Designing a minibinder for a YbaB/EbfC family protein

The target was a YbaB/EbfC family DNA-binding protein from Pseudonocardiaceae.

Target sequence: MSEPRWDGLLSGDPGQAERSIDDWVEGMRQRADKLQALRAEVERIQVTETSANGAVVVTVDSAGSPVDIRFTDRAATVRPEDLGPLVMGCLRAARARITAQVQAATEATVGADLPDTRRMVVDNYRDRFGEPAPPPPRRTRRDDDDFGDDSYLA

Starting binder: DFDRVTAGLSPRERREFLRRIRARPRRARELTAIATPVYAFLFFPPGEDDEKSRRNLRALVREFVHA

None of these binders was made or assayed, so all structures and binding effects are computed predictions.

The first candidate carried T6I, I34W and F41W and was predicted to bind worse than the starting design, which served as the reference. In the binder's second helix, Ile34 had rested against target Gln36, and Phe41 against target Arg39, Val42 and Glu43, while binder Thr6 had no steady partner. The tryptophans may have been too bulky, but the candidate could not be placed reliably on the target, leaving its contacts unknown.

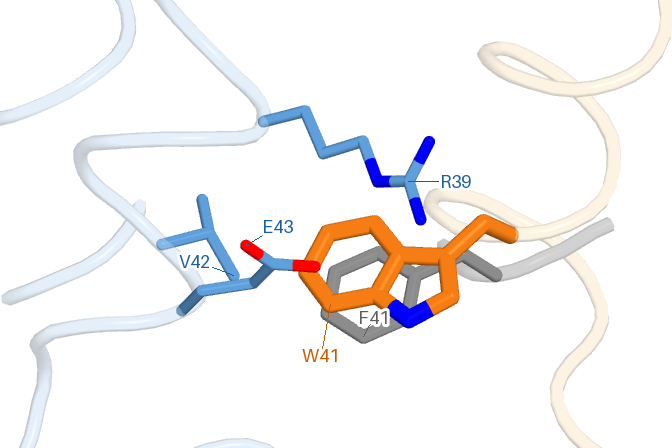
F41W beside target Arg39, Val42 and Glu43, with the old side chain in gray, the new one in orange and target residues in blue. Dashes in these pictures mark polar contacts in a single prediction; the text counts only contacts that most of the models share.

Combining V5I, V38L and E63Y also gave worse predicted binding. Binder Val5 had touched target Leu10, and binder Val38 had met target Leu35 and Arg39. In the third helix, binder Glu63 had hydrogen-bonded to target Asp116 and Thr117. Replacing that glutamate was the sharpest chemical change, though no dependable complex emerged to show its effect.

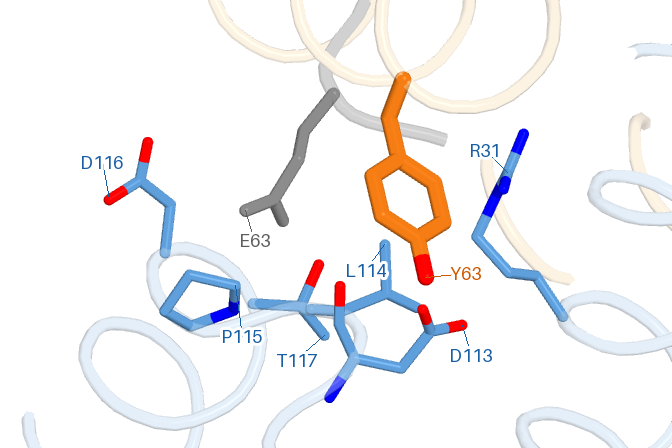
E63Y, overlaid on the reference pose, near target Leu114, Asp116 and Thr117.

With L9F, F17I and Y39S, the binder was predicted to bind worse. Its Leu9 and Phe17 had covered target Pro14 and Ala17, respectively, and its Tyr39 had leaned on target Leu35 while hydrogen-bonding to Thr117. Serine keeps a hydroxyl but lacks tyrosine's reach and nonpolar surface, so it may have left a gap. The new arrangement was uncertain.

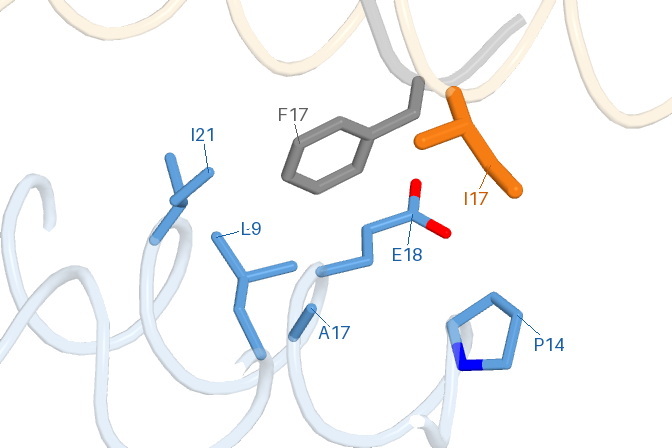
F17I, overlaid on the reference pose, near target Pro14, Ala17 and Ile21.

A candidate bearing A35N, L42Q, K52Y and H66L was likewise predicted to bind worse. Binder Leu42 had nestled against target Leu38 and Val42, and binder Lys52 had formed a salt bridge with target Asp127. The binder's Ala35 and His66 had only grazed the target. A polar amide in a greasy patch and a lost charge pair were both plausible costs, with no trustworthy structure to distinguish them.

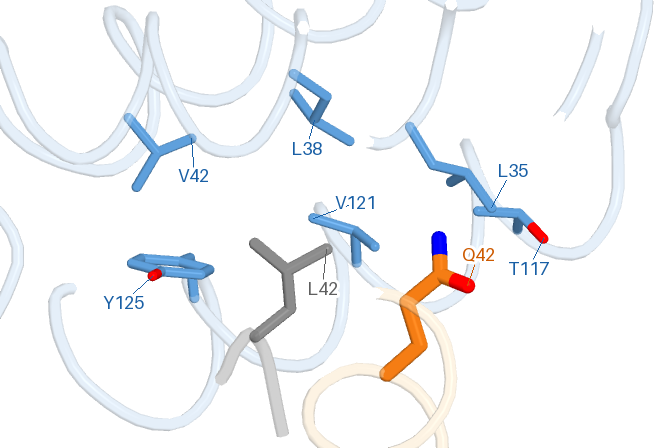
L42Q, overlaid on the reference pose, among target Leu38, Val42, Val121 and Tyr125.

L9M, L31M and A35Y together worsened predicted binding. Binder Leu9 had met target Pro14, binder Leu31 had lain along target Met28 and Arg29, and binder Ala35 had just reached target Leu35. An alanine facing the target may leave too little room for a tyrosine ring, although the modelled placement was too doubtful to confirm crowding.

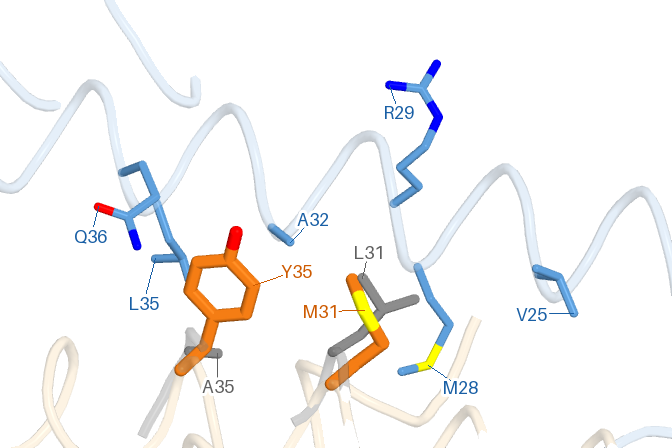
L31M and A35Y beside target Met28, Arg29, Ala32 and Leu35.

The candidate with Y39R, F43M and F64S was predicted to bind worse and found no clear position. It gave up aromatic rings across the interface: binder Tyr39 against target Leu35 and Thr117, binder Phe43 against target Met120, Val121 and Asn124, and binder Phe64 against target Met28, Arg31, Ala32 and Leu35. Lost nonpolar packing was a likely cause, but no single substitution could be blamed.

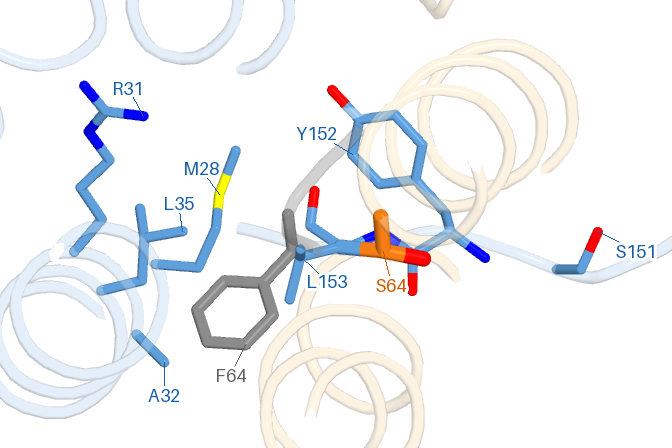
F64S beside target Met28, Arg31, Ala32 and Leu35.

On its own, E63Y was predicted to make the design bind worse. Binder Glu63 had touched target Leu114 and hydrogen-bonded to the backbone of target Asp116 and Thr117, as well as to the threonine's side chain. A carboxylate can accept several hydrogen bonds at once, which tyrosine cannot match. Although the new contacts were unresolved, the result suggested that these bonds outweighed any repulsion from the nearby negative charge of Asp116.

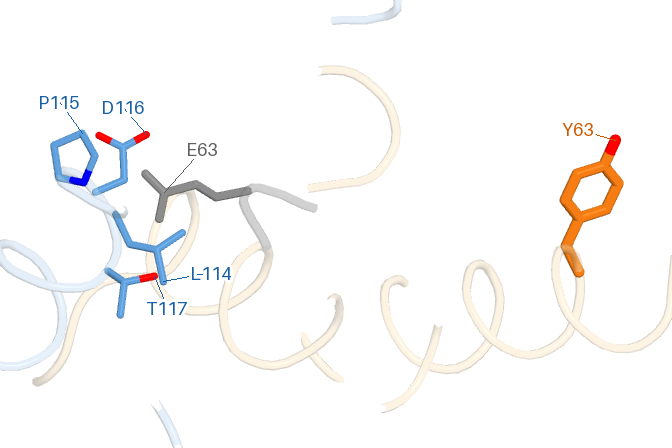
E63Y, overlaid on the reference pose, beside target Leu114, Pro115, Asp116 and Thr117.

Predicted binding was also worse with T6L, F64Y and A67D. Binder Thr6 had lacked a regular contact, whereas binder Phe64 and Ala67 had both met target Arg31. An aspartate might have paired with that arginine, but no reliable model showed this. The added hydroxyl at binder position 64 may have been costly to bury near target Met28 and Leu35.

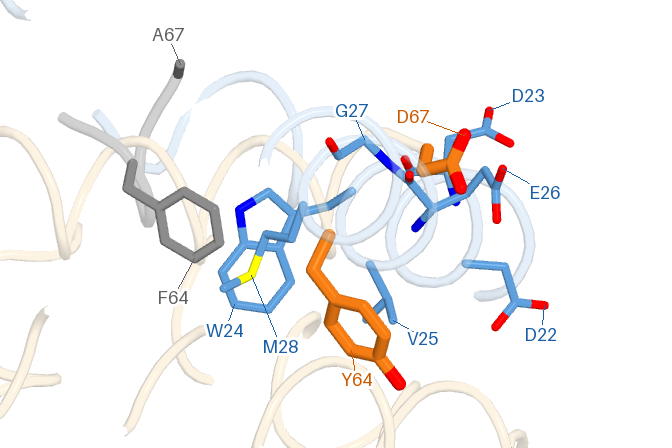
F64Y and A67D, overlaid on the reference pose, with target Trp24, Val25 and Met28.

L31E alone yielded a candidate predicted to bind worse, with no settled placement. Binder Leu31 had lain against target Met28 and Arg29. A neighboring arginine can seem to invite a negative charge, but its side chain also has a hydrocarbon stem, and together with methionine it probably offered a surface better suited to leucine.

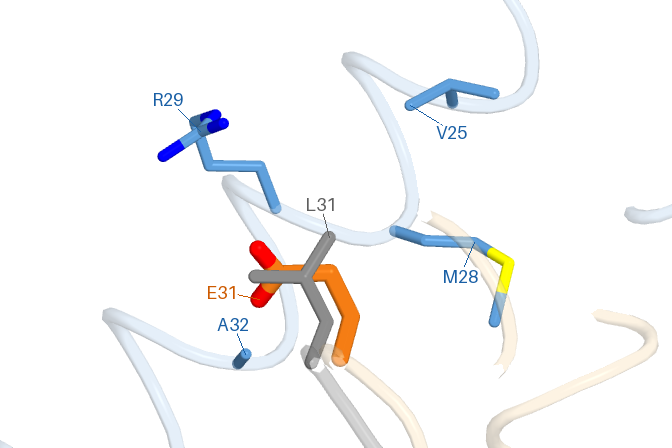
L31E beside target Val25, Met28, Arg29 and Ala32.

With F2Y, F17I and R24Q, the binder was predicted to bind about as well as the reference, which was retained. Binder Tyr2 lost the contact that phenylalanine had made with target Trp6, and binder Ile17 met target Pro14 instead of Ala17. Binder Gln24 stayed against target Ile21 and Val25 but lacked arginine's salt bridge to Asp22. The bridge from binder Lys52 to target Asp127 also disappeared. Either these interactions contributed little or other changes offset their loss.

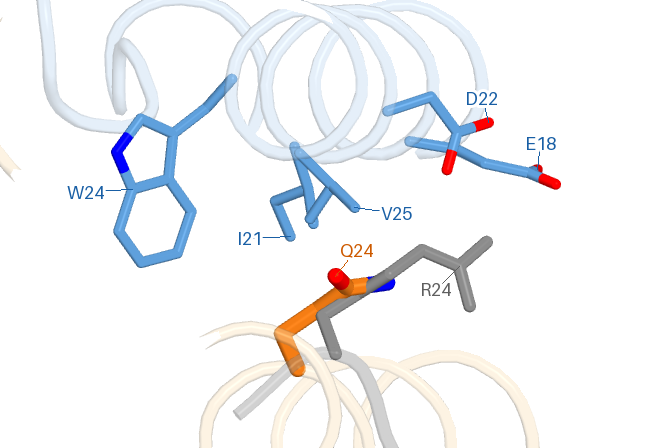
R24Q beside target Ile21, Asp22 and Val25.

R20N, A28M, L31Y and L42Y produced a candidate predicted to bind worse. Binder Arg20 had formed a salt bridge with target Glu18, which neutral asparagine could not preserve. The other substitutions enlarged side chains already touching the target, including binder Ala28 against target Trp24 and Met28. Overfilling was a reasonable explanation, though the new geometry remained unclear.

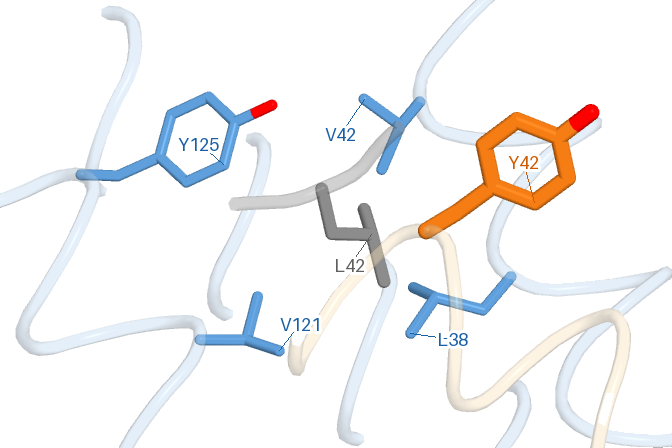
L42Y, overlaid on the reference pose, among target Leu38, Val42, Val121 and Tyr125.

The single substitution V38A led to worse predicted binding. Binder Val38 had fitted against target Leu35 and Arg39, and alanine probably fell short of that surface. No convincing complex was obtained, but the outcome suggested that even a small loss of hydrocarbon mattered here.

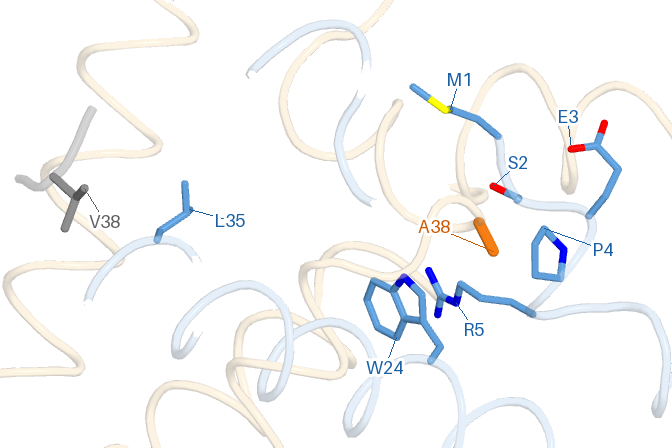
V38A, overlaid on the reference pose, with target residues including Trp24 and Leu35.

A candidate combining F2Y, L31E, F41S and F64L was predicted to bind worse and could not be positioned with confidence. L31E had already been unfavorable alone. In addition, the binder lost the Phe41 ring that had covered target Arg39, Val42 and Glu43, and the Phe64 ring beside target Met28 and Leu35. Their separate costs, and that of altering the contact with target Trp6, were unknown.

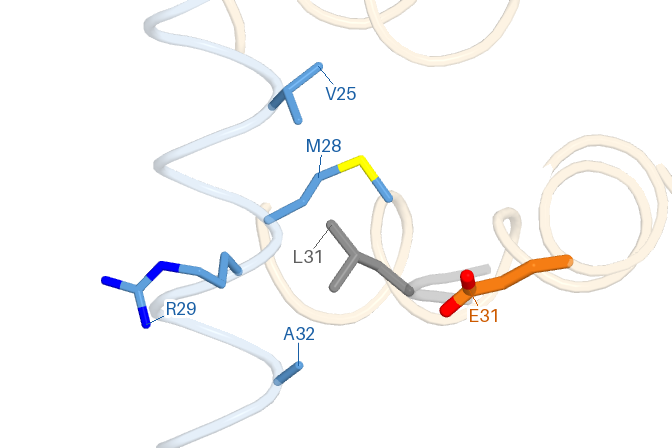
L31E, overlaid on the reference pose, near target Met28 and Arg29.

With only L31S, the binder was again predicted to bind worse, and its contacts were uncertain. Serine is small, polar and uncharged, so glutamate's charge was unlikely to be the whole problem at this position. Both results pointed to the loss of leucine's nonpolar fit against target Met28 and Arg29.

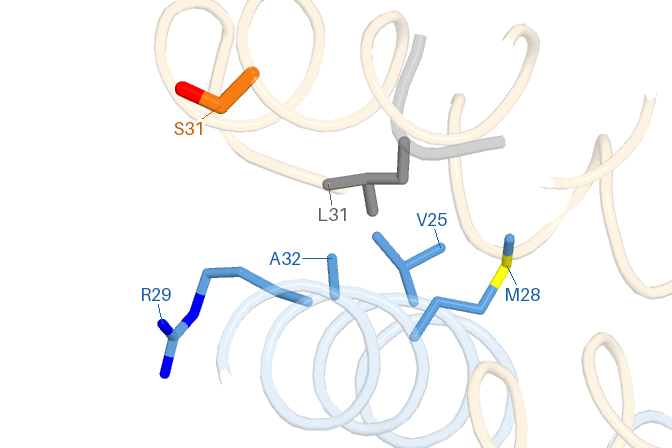
L31S, overlaid on the reference pose, near target Val25, Met28, Arg29 and Ala32.

R24L alone gave a candidate predicted to bind better, and it became the new reference. Binder Arg24 had touched target Ile21 and Val25 and paired with Asp22. With leucine there, the binder shifted, bringing both its Leu24 and its Pro25 against target Trp24. Nonpolar contact with the broad indole ring may have more than repaid the lost salt bridge, which had also seemed dispensable in the glutamine candidate.

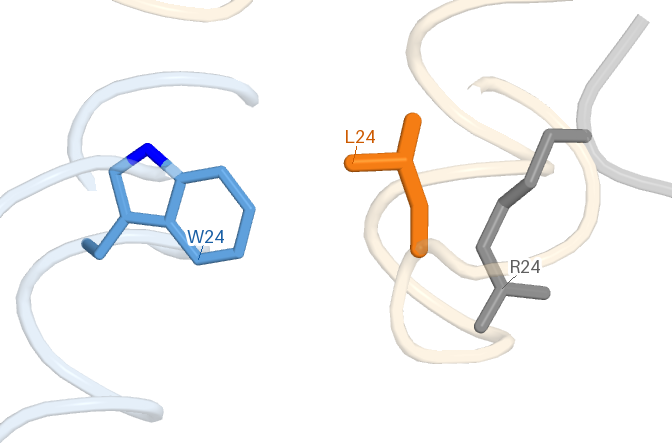
R24L beside target Trp24, with the previous binder overlaid on the new pose.

Adding V38A, F41E, R55L and F64E to this reference made predicted binding far worse. Binder Arg55 had no steady partner, but binder Val38, Phe41 and Phe64 had covered the target's helical stretch from Met28 to Glu43. Shrinking the valine and replacing both rings with charges probably stripped away much of that packing, despite the target arginines nearby. No credible bound arrangement was found.

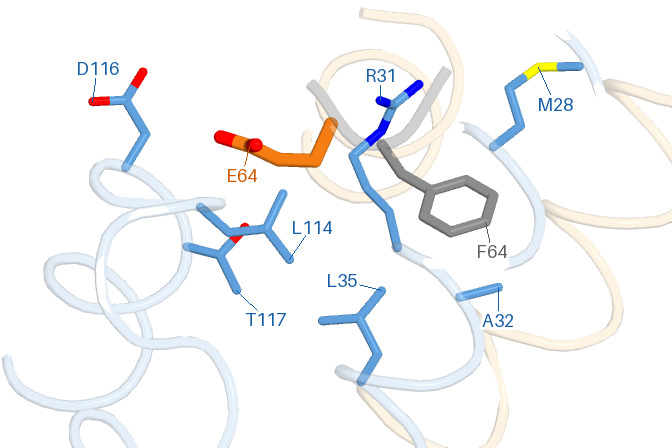
F64E beside target Met28, Arg31, Ala32 and Leu35.

The candidate with P25L, Y39L and P45R was predicted to bind far better, and these substitutions joined R24L in the reference. Binder Leu25 only brushed target Glu3, Ile21 and Trp24. Binder Leu39 kept the contact with target Leu35 but lost tyrosine's hydrogen bond to Thr117, while binder Arg45 lay against target Arg128, as proline had.

The binder also shifted again, bringing its Val5, Leu9 and Phe17 onto target Pro14. Its Leu24 left target Trp24, its Leu42 lost a backbone hydrogen bond to target Arg128, and its Lys52 parted from target Asp127. The local contacts did not explain so large a gain, which may have reflected better overall seating.

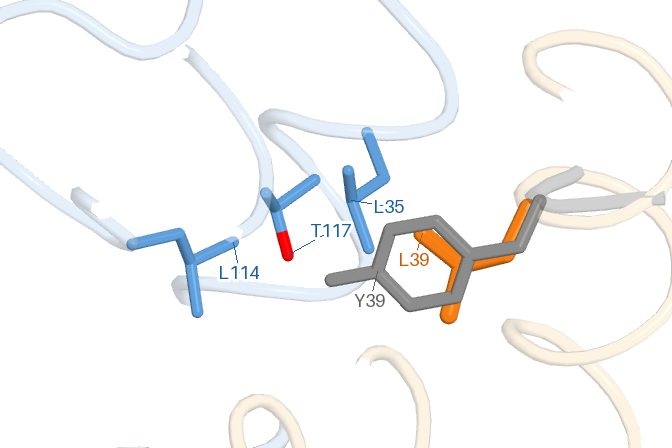
Y39L beside target Leu35, Leu114 and Thr117.

With L42V, P46T, E48R and L60S added, the binder was predicted to bind better, and all were kept. Binder Val42 retained leucine's contacts with target Leu38 and Val121, gave up target Val42, and made a backbone hydrogen bond to target Tyr125. Where binder Pro46 had only skimmed target Arg128, threonine settled against target Tyr125, Arg128 and Phe129, with a backbone hydrogen bond to the arginine. Binder Arg48 also reached that arginine, whereas glutamate had lacked a steady partner. Binder Ser60 lost leucine's contact with target Met120 but hydrogen-bonded to target Thr117.

Elsewhere, binder Arg45 left target Arg128 for a salt bridge with target Asp61, and binder Val5 and Val38 gained contacts with target Leu10 and Gln36, respectively. Closer engagement of the loop after the binder's second helix plausibly helped, though no substitution was tested alone.

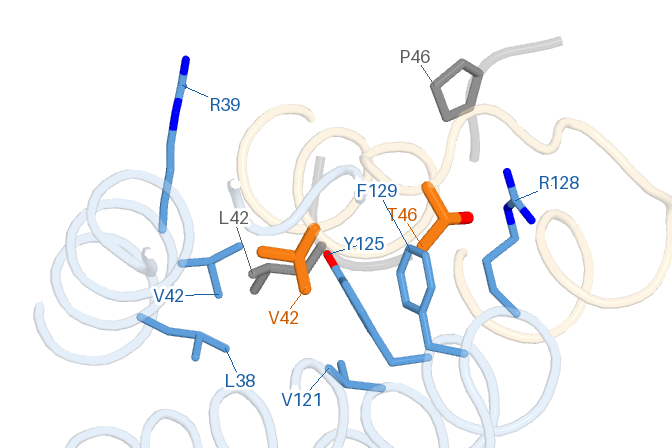
L42V and P46T among target Leu38, Val121, Tyr125, Arg128 and Phe129.

This candidate was the best overall, carrying R24L, P25L, Y39L, L42V, P45R, P46T, E48R and L60S. It was predicted to bind far better than the start, with a confidently modelled interface. In that model, binder Leu24 lay against target Ile21, Asp22 and Val25, and binder Lys52 again paired with target Asp127.

Final binder: DFDRVTAGLSPRERREFLRRIRALLRRARELTAIATPVLAFVFFRTGRDDEKSRRNLRASVREFVHA

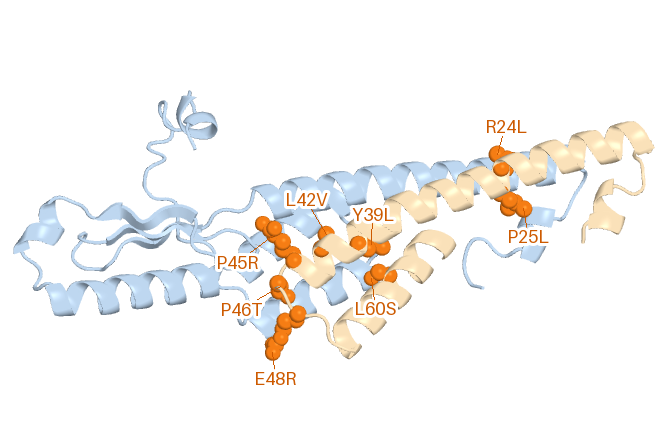
The whole final complex, with the target in pale blue, the binder in pale orange and side chains that differ from the start as orange spheres.

For this target, the predictions favored a well-fitted nonpolar face supported by specific polar contacts. Single substitutions gave the clearest evidence: leucine at binder position 24 near target Ile21 and Val25, leucine at 31 against target Met28 and Arg29, valine at 38 against target Leu35 and Arg39, and glutamate at 63 for the backbone of target Asp116 and Thr117. Grouped substitutions supported, less directly, keeping binder Phe41, Phe43 and Phe64 and placing aliphatic side chains at 39 and 42. The favored combinations also included binder Arg45 near target Asp61, binder Thr46 and Arg48 near target Arg128, and binder Ser60 near target Thr117.

The predictions disfavored polar residues at binder position 31, alanine at 38 and tyrosine at 63, along with combinations that enlarged several contacting side chains or made the phenylalanine positions polar. Preserving every salt bridge appeared to matter less than the fit of the whole binding face.